The surface covered by this antibody Fv is a mostly helical patch on the insertion element IS150 protein InsJ-like helix-turn-helix domain-containing protein from Lachnospiraceae. It presents lysine and arginine side chains, a tyrosine, a leucine and exposed backbone near the helix ends.

Target sequence: MSRKSKIDAVKKVEIVEQYLNGELSQKGAAKMCGVNKRSVQDWIRIYKTDGPESLLSPKTNKRYSKELKLQAVHAYLSGEGSLDEICVKFGIRQHSQLSSWIKAYNEGKN

Starting Fv: VH: QVQLQESGPGLVKPSQTLSLTCSFSGFSMSTNSLGVGWIRQPSGKGLEWLAHILLSGGTFYNPSLKSRLTISKDTSKNQVSLKITSVTAADTAVYFCAHDGDPPDVFDYWGQGTLVTVSS VL: DIQMTQSTSSLSASVGDRVTITCRASQSIDDELNWYQQKPGKAVKLLIYYADNLQSGVPSRFSGSGSGTDYTLTISSLQQEDFATYFCQQALGLRFTFGQGTKLEIK

A model of the two together, with the target as the first chain:
């Protein structure tokens, strides 16, 4: 792993803590870091759910139950929201995870 | 469906400790909740935020009341508790718990509130 | 702490009117502002989050606007069920403060 990813993770924790302390807005954080507001909201979500250590170590192994995956896919296909909105509703960390589940569902009708 | 319900003693004597419990269903502290907050409203007055507990266990308190407040959670029971020590008549209010969901720092669901009266 | 001021404590209007309720923050809160509706004996209901996003299930006659320190809630055509008290709340960090409320009375 590159030293860059470890330094970037520490910055994320610092930014979220400034936000929670009222020192920085979500838009301000996004501008400071050169990211969109959704990325900042993702960092805040991870911090609030799993603590600062989760921002320091990527959660590539977060497990989602079969039931949660199916509920999320069905919600999207039923038109209950955009990919972003569904990810937020179901606690899904990234669009690409939901997109891959939708693809798998459509291919296997499961 | 997300639901929260407050329970409390109704009547508390001055100088005692007020204990409140928020029970919730339709979501889990382990899956799609960011935290729970407590807000109170004295009769005919505005809303005052008291405390917040994150799913991760972090706690935050209104600075003006911090020395008297303790918030805690029992994830296995889907409950959050608030204690307020050394109560006075100024603590008479309706107490609400509210869900901090996604997107962050938005109270998207509230309980119906429970009235607590501090009677001298 | 950031003080939230709702300059109008009580407002009377008729069914069908366009109503605007204002909220001012003591410093810029950069759209970190939510609007809530409270009716007697009922749970508080979220209407608008992050200044201008309509919460799911809230009628489209409700809208939010503003930036910086000045924010508004608008009801485009007032209905009888909109009799309530409306609160703004800043969400810049975990030190939430609320406006004192604006009571909307329907003539």
């Amino acid at each position: 792993m590159s030293r860059k990813s470890k330094i970037d993770a520490v910055k994320k924790v610092e930014i979220v803590e400034q936000y929670l302390n009222g020192e920085l807005s979500q838009k301000g954080a996004a501008k400071m870091c050169g990211v969109n507001k959704r990325s900042v909201q993702d960092w805040i979500r991870i911090y609030k759910t799993d603590g600062p250590e989760s921002l320091l170590s990527p959660k590539t192994n977060k497990r989602y139950s079969k039931e949660l995956k199916l509920q999320a896919v069905h919600a999207y296909l039923s038109g209950e929201g955009s990919l972003d909105e569904i990810c937020v509703k179901f606690g899904i960390r990234q669009h690409s995870q939901l997109s891959s589940w939708i693809k798998a569902y459509n291919e296997g009708k499961n | 469906q997300v639901q929260l319900q407050e329970s409390g003693p109704g009547l508390v004597k001055p100088s005692q400790t007020l204990s409140l419990t928020c029970s919730f269903s339709g979501f889990s502290m382990s899956t799609n909740s960011l935290g729970v907050g407590w807000i109170r409203q004295p009769s005919g007055k505005g809303l005052e935020w008291l405390a917040h507990i994150l799913l991760s266990g972090g706690t935050f308190y209104n600075p003006s009341l911090k020395s008297r407040l303790t918030i805690s959670k029992d994830t296995s029971k889907n409950q959050v508790s608030l204690k307020i020590t050394s109560v006075t008549a100024a603590d008479t209010a309706v107490y609400f718990c509210a869900h901090d969901g996604d997107p962050p720092d938005v109270f998207d669901y509230w309980g119906q509130g429970t009235l607590v009266t501090v009677s001298s | 702490d950031i003080q939230m001021t709702q300059s109008t404590s009580s407002l009377s209007a008729s069914v069908g009117d366009r109503v605007t309720i204002t909220c001012r923050a003591s410093q810029s809160i950069d759209d970190e502002l939510n609007w809530y509706q409270q009716k007697p004996g009922k749970a508080v209901k979220l209407l608008i989050y992050y200044a201008d996003n309509l919460q799911s299930g809230v009628p489209s006659r409700f809208s939010g606007s503003g930036s910086g320190t000045d924010y508004t809630l608008t009801i485009s055509s007032l209905q009888q069920e909109d009799f309530a008290t409306y609160f703004c709340q800043q969400a810049l960090g975990l030190r939430f403060t609320f406006g004192q409320g604006t009571k909307l009375e329907i003539k």

Numbering runs sequentially along each chain, without an antibody scheme. Binder residues carry VH or VL, and unprefixed residues belong to the target. At the start, VH covers Y19 and the stretch from Q41 to D50, while VL covers the stretch from L20 to K27. All structures and binding effects here are computed, and none is measured. Each candidate is built on and compared with the reference, the best design so far.

Candidate 1 carries VL D30Y, and predicted affinity decreases. In the reference, this CDR-L1 aspartate hydrogen-bonds to S25 and lies against S25 and K27. The tyrosine variant cannot be placed reliably, so its contacts are unknown. A small acid plausibly suits a serine and a lysine better than a bulky ring does.

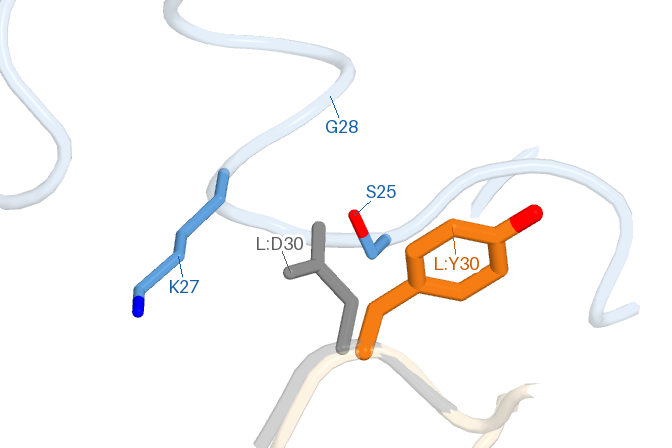
VL D30Y is overlaid on the reference pose near S25, K27 and G28, with the old side chain gray, the new one orange and target residues blue. These views use one predicted model apiece and draw its polar contacts as dashes; the text goes by what most predictions agree on, which may be fewer bonds.

Candidate 2, VL L94K, gives a predicted loss. The CDR-L3 leucine rests against L20 and shares a backbone hydrogen bond with it. Lysine still touches L20 but loses the bond, and a charged group is probably a poor neighbour for that hydrophobic side chain. A new salt bridge from VH D102 to R38 and packing between VL Y50 and Q26 do not compensate.

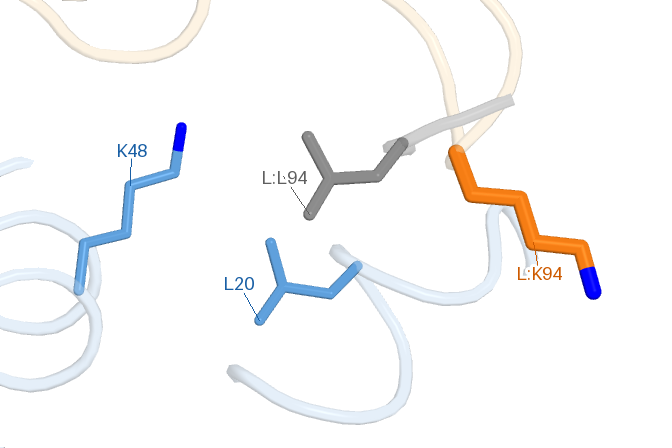
VL L94K is shown with L20 and K48.

With VL G93L in candidate 3, the modelled interaction gets much weaker. This CDR-L3 glycine only grazes Y19, L20 and G22, and the leucine variant has no dependable binding geometry. There may be no room for a side chain, or the loop may need glycine's backbone freedom. The starting design remains the reference.

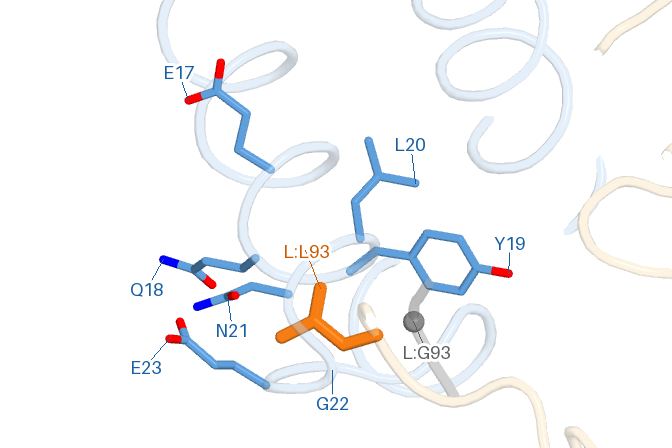
VL G93L is superimposed on the reference pose beside target residues E17 to E23.

Candidate 4 introduces VH M29F, and predicted affinity increases. Neither residue makes lasting contact with the target from this CDR-H1 position. Elsewhere, VH D102 gains a hydrogen bond to S82 and comes against the like-charged D84. Phenylalanine may act indirectly by supporting the loops, but the contacts do not establish a cause. The mutation is carried forward.

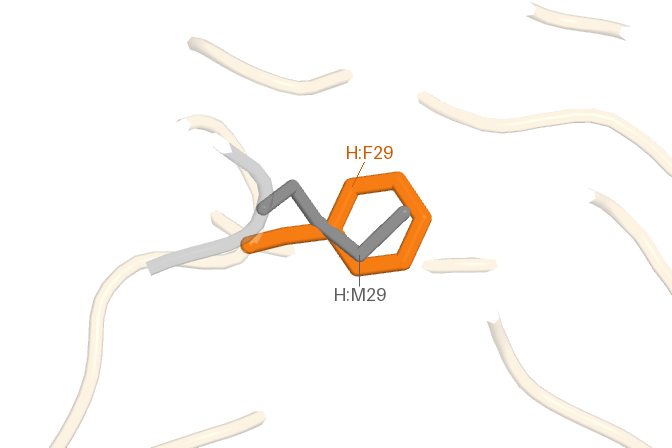
VH M29F is shown with the earlier binder laid onto the new pose and no target residue near enough to draw.

Candidate 5, VL L94M, is superior by the score. Methionine keeps both the backbone hydrogen bond and the packing with L20, while the VH D102 contacts with S82 and D84 disappear. A flexible, uncharged side chain may fit L20 more comfortably, although the kinds of contact there are unchanged. This becomes the reference.

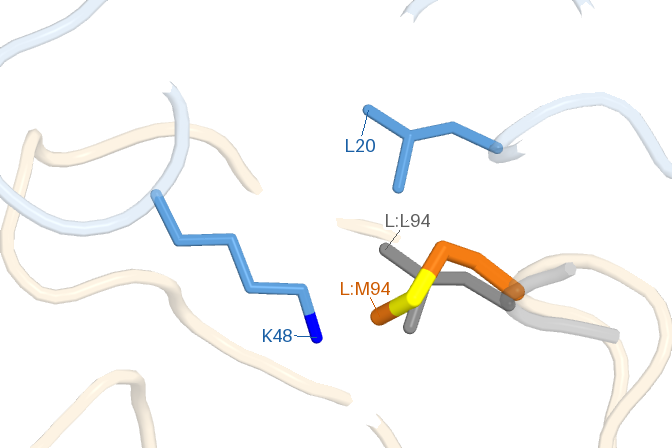
VL L94M appears alongside L20 and K48.

In candidate 6, VH D105W makes predicted binding much weaker. The CDR-H3 aspartate sits against Y19, hydrogen-bonds to it and forms a salt bridge with K48. No trustworthy pose emerges with tryptophan, whose large ring is probably hard to accommodate in this compact polar arrangement.

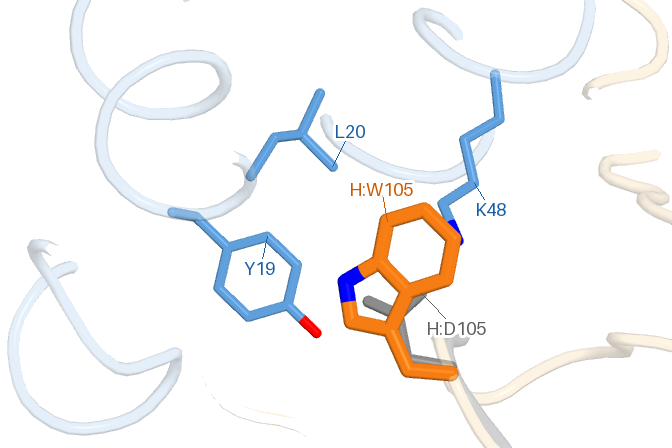
VH D105W is overlaid on the reference pose with Y19, L20 and K48.

Candidate 7 has VL D31W, and the predicted loss is large. The CDR-L1 aspartate lies along K27 and pairs with its charge, whereas tryptophan only brushes it. The salt bridge that neighbouring VL D30 makes to K27 in the reference also goes. This suggests that K27 is best met by acidic side chains.

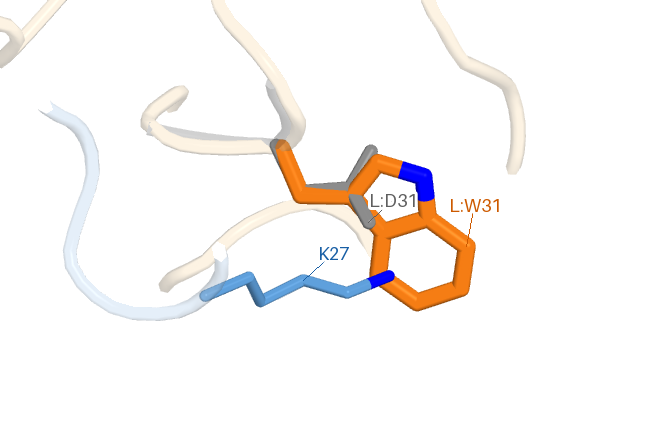
VL D31W is shown beside K27, with the earlier binder laid onto the new pose.

Candidate 8 combines VH S56T, VH D105R and VL M94F, and is far inferior by the score. In the reference, VH S56 bonds to the K48 backbone and touches D50, VH D105 engages Y19 and K48, and VL M94 holds L20. The variant's placement is too uncertain to assign contacts. Arginine beside K48 could bring both crowding and repulsion, but no single mutation can be blamed.

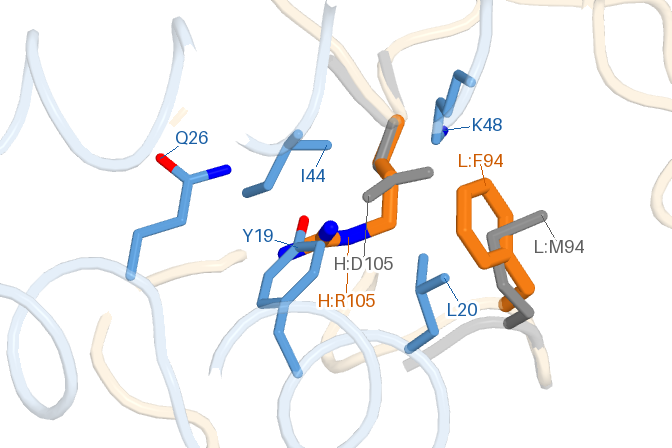
VH D105R and VL M94F are overlaid on the reference pose with Y19, L20, Q26, I44 and K48.

For candidate 9, VH L34I, predicted affinity decreases sharply. The CDR-H1 leucine leans on both R45 and K48, while isoleucine reaches only K48. The two side chains are alike in size and hydrophobicity, so shape is the likely issue: branching next to the backbone may keep isoleucine from spanning these long target side chains.

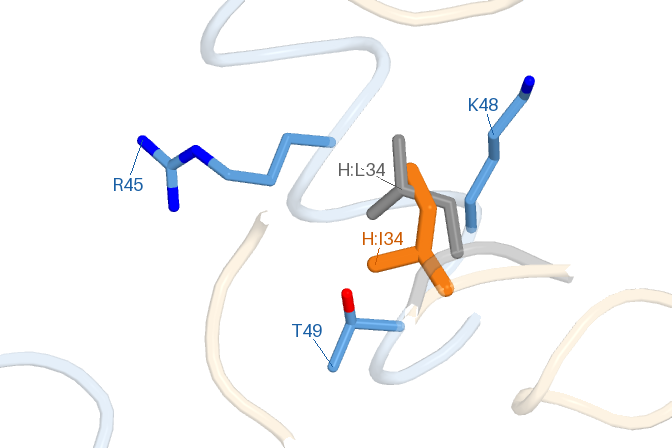
VH L34I is shown with R45, K48 and T49, with the earlier binder laid onto the new pose.

Candidate 10 joins VH L55Q, VH S56H and VL G93L, and the modelled interaction gets far weaker. Both original CDR-H2 residues bond to the K48 backbone, with VH L55 touching T49 and VH S56 touching D50, while VL G93 skims Y19 to G22. The variant cannot be positioned with confidence. VL G93L gives a large loss alone in candidate 3 and may suffice here, leaving the effects of the VH mutations unresolved.

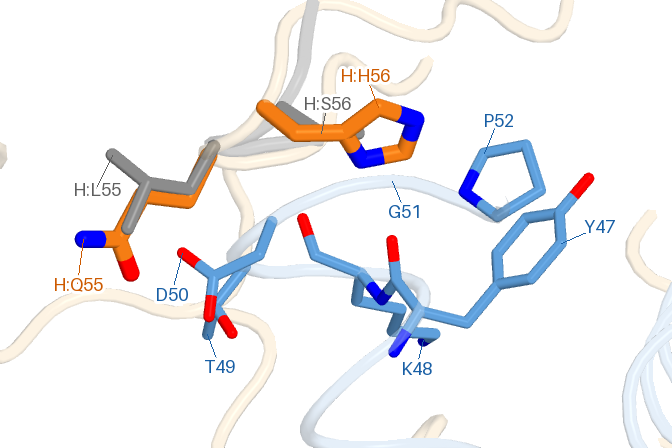
VH L55Q and VH S56H are superimposed on the reference pose beside target residues Y47 to P52.

Candidate 11, VH P103N, brings a predicted gain. The CDR-H3 proline has no persistent target contact, and asparagine only just reaches R45. Its neighbours change more: VH D102 trades its salt bridge with R45 for a backbone hydrogen bond, and VH P104 gains contact with R45 while leaving Q41. Removing proline's constraint may let the loop settle differently against the helix. The mutation joins the reference.

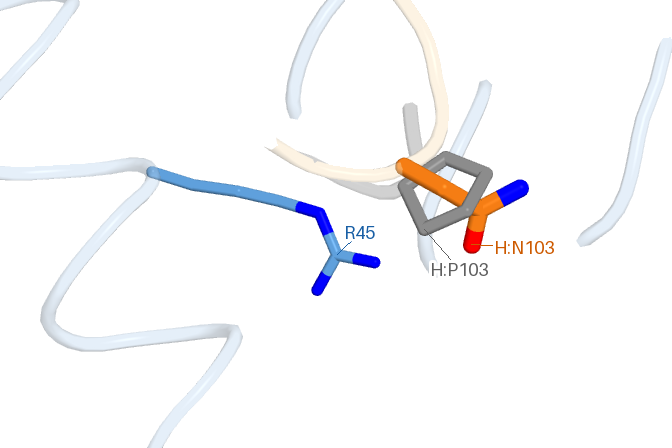
VH P103N is shown near R45, with the earlier binder laid onto the new pose.

With VH D105N in candidate 12, predicted affinity is essentially unchanged. Asparagine preserves the hydrogen bond and packing with Y19 and replaces the K48 salt bridge with a hydrogen bond. Compact size and hydrogen bonding therefore seem to matter more here than negative charge. The reference is retained.

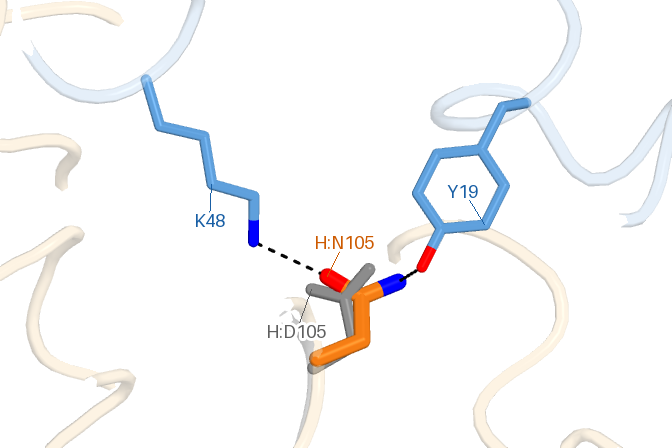
VH D105N is shown with Y19 and K48.

Candidate 13, VH S56F, is about level by the score. Phenylalanine gives up the serine hydroxyl's bond to the K48 backbone, keeps the bond between the two backbones, and lies across Y47, K48, D50, G51 and P52. The wider contact may simply offset the lost polar bond. The reference stays as it is.

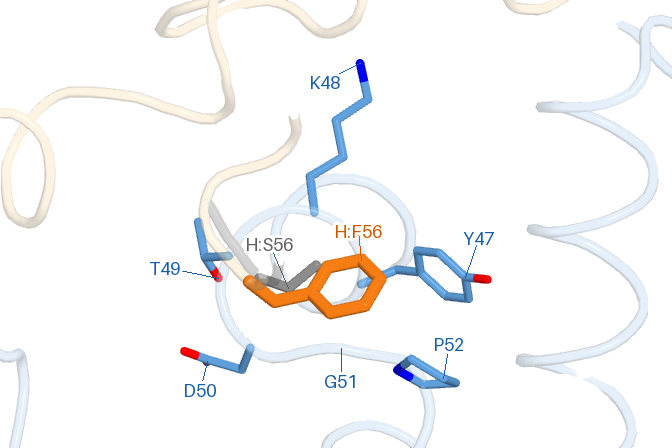
VH S56F is shown beside target residues Y47 to P52, with the earlier binder laid onto the new pose.

Candidate 14 carries VH L34H, and predicted binding is much weaker. Histidine keeps leucine's contact with R45 but loses K48. The backbone bond from VH L55 to K48 and the contact of VH P104 with R45 also vanish. Together with the isoleucine result, this suggests that the position needs to reach R45 and K48 at once.

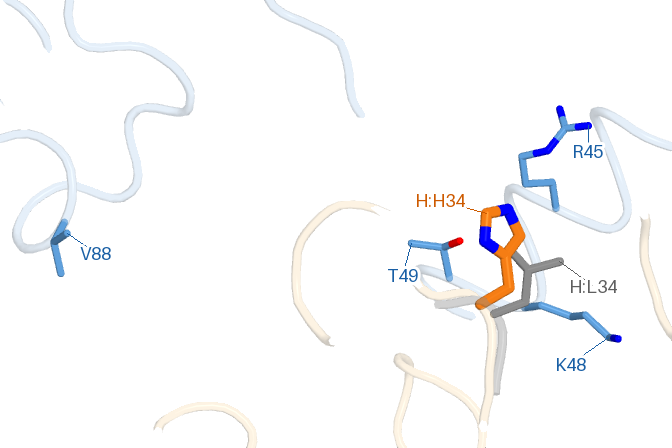
VH L34H appears with R45, K48, T49 and V88.

In candidate 15, VH S56M leaves the modelled interaction about as strong as before. Methionine loses the hydroxyl bond, retains the main-chain bond to K48 and stretches along Y47 to G51. As with phenylalanine, the trade appears even, and the reference does not change.

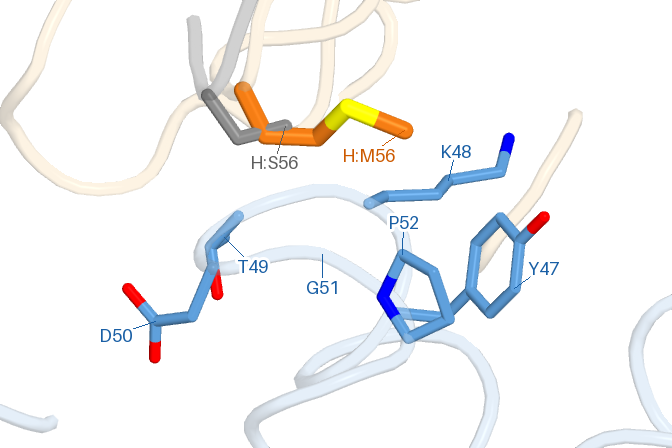
VH S56M is shown beside target residues Y47 to P52.

Candidate 16 combines VH S56F, VH D100E and VH D105N, and predicted affinity increases. In CDR-H3, the longer VH E100 keeps aspartate's salt bridge to K48 and adds packing against it. VH F56 again spreads over the Y47 to P52 segment, and VH N105 hydrogen-bonds to Y19 and K48. VH D102 now lies against R45 and regains its salt bridge, while VH P104 loses contact with that arginine. VH S56F and VH D105N are each neutral alone, but VH D100E is never tested separately, so the gain could come from it or from the combination. All three are carried forward.

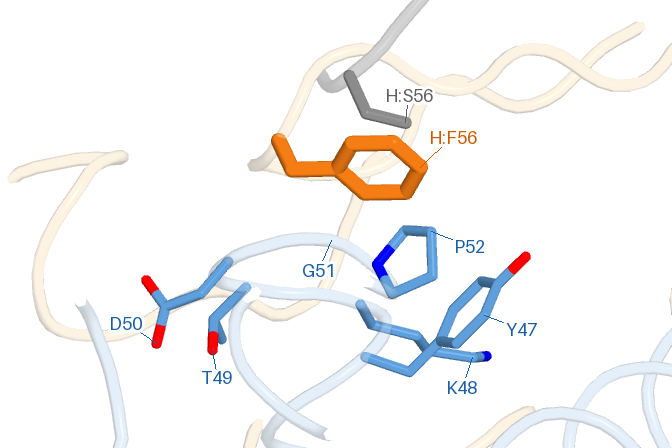
VH S56F is shown with target residues Y47 to P52.

Candidate 17, VH F56Q, produces no clear predicted gain or loss. Glutamine keeps the backbone bond to K48, adds a hydrogen bond to the Y47 backbone and touches K48 to G51, but no longer reaches P52. Elsewhere, VL D30 loses its packing against K27. Polar contact apparently can stand in for aromatic contact here, and the reference keeps phenylalanine.

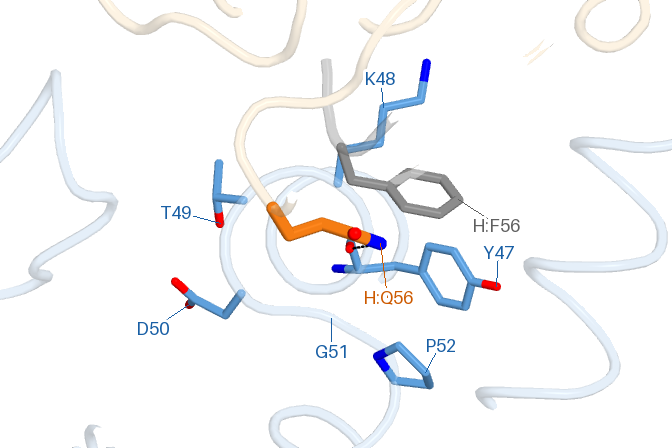
VH F56Q is shown with target residues Y47 to P52.

The best design overall is candidate 16, which differs from the start by VH M29F, VH S56F, VH D100E, VH P103N, VH D105N and VL L94M. Its predicted binding is far stronger than that of the starting design, and its interface is modelled with confidence.

Final Fv: VH: QVQLQESGPGLVKPSQTLSLTCSFSGFSFSTNSLGVGWIRQPSGKGLEWLAHILLFGGTFYNPSLKSRLTISKDTSKNQVSLKITSVTAADTAVYFCAHEGDNPNVFDYWGQGTLVTVSS VL: DIQMTQSTSSLSASVGDRVTITCRASQSIDDELNWYQQKPGKAVKLLIYYADNLQSGVPSRFSGSGSGTDYTLTISSLQQEDFATYFCQQALGMRFTFGQGTKLEIK

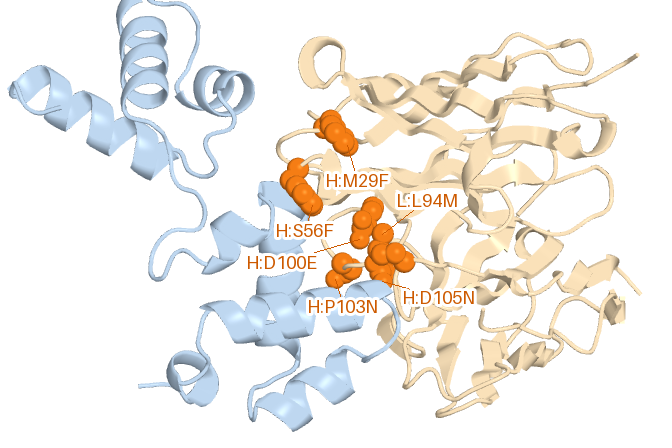
The whole final complex is shown with the target pale blue, the binder pale orange and the side chains that differ from the start as orange spheres.

Against this target, the predictions favor a binder that surrounds K48. In the best design, VH L34 and VH L54 supply hydrophobic contact, the backbones of VH L55 and VH F56 supply hydrogen bonds, and VH E100 supplies the opposite charge. Leucine is preferred at VH 34, where it also reaches R45 alongside the acidic VH D102. VH 105 calls for a compact polar residue, aspartate or asparagine, to link Y19 and K48. VH 56 is more permissive: serine, phenylalanine, methionine and glutamine all keep the backbone bond and fare similarly. Phenylalanine at VH 29 and asparagine at VH 103 are favored despite little or no direct contact, perhaps through loop shape.

On the VL side, the predictions favor aspartates at VL 30 and VL 31 facing K27, glycine at VL 93, and a flexible hydrophobic residue such as methionine at VL 94 that preserves the backbone bond to L20. They argue against large aromatics in place of those CDR-L1 acids, leucine at VL 93, lysine at VL 94, isoleucine or histidine at VH 34, and a bulky side chain at VH 105.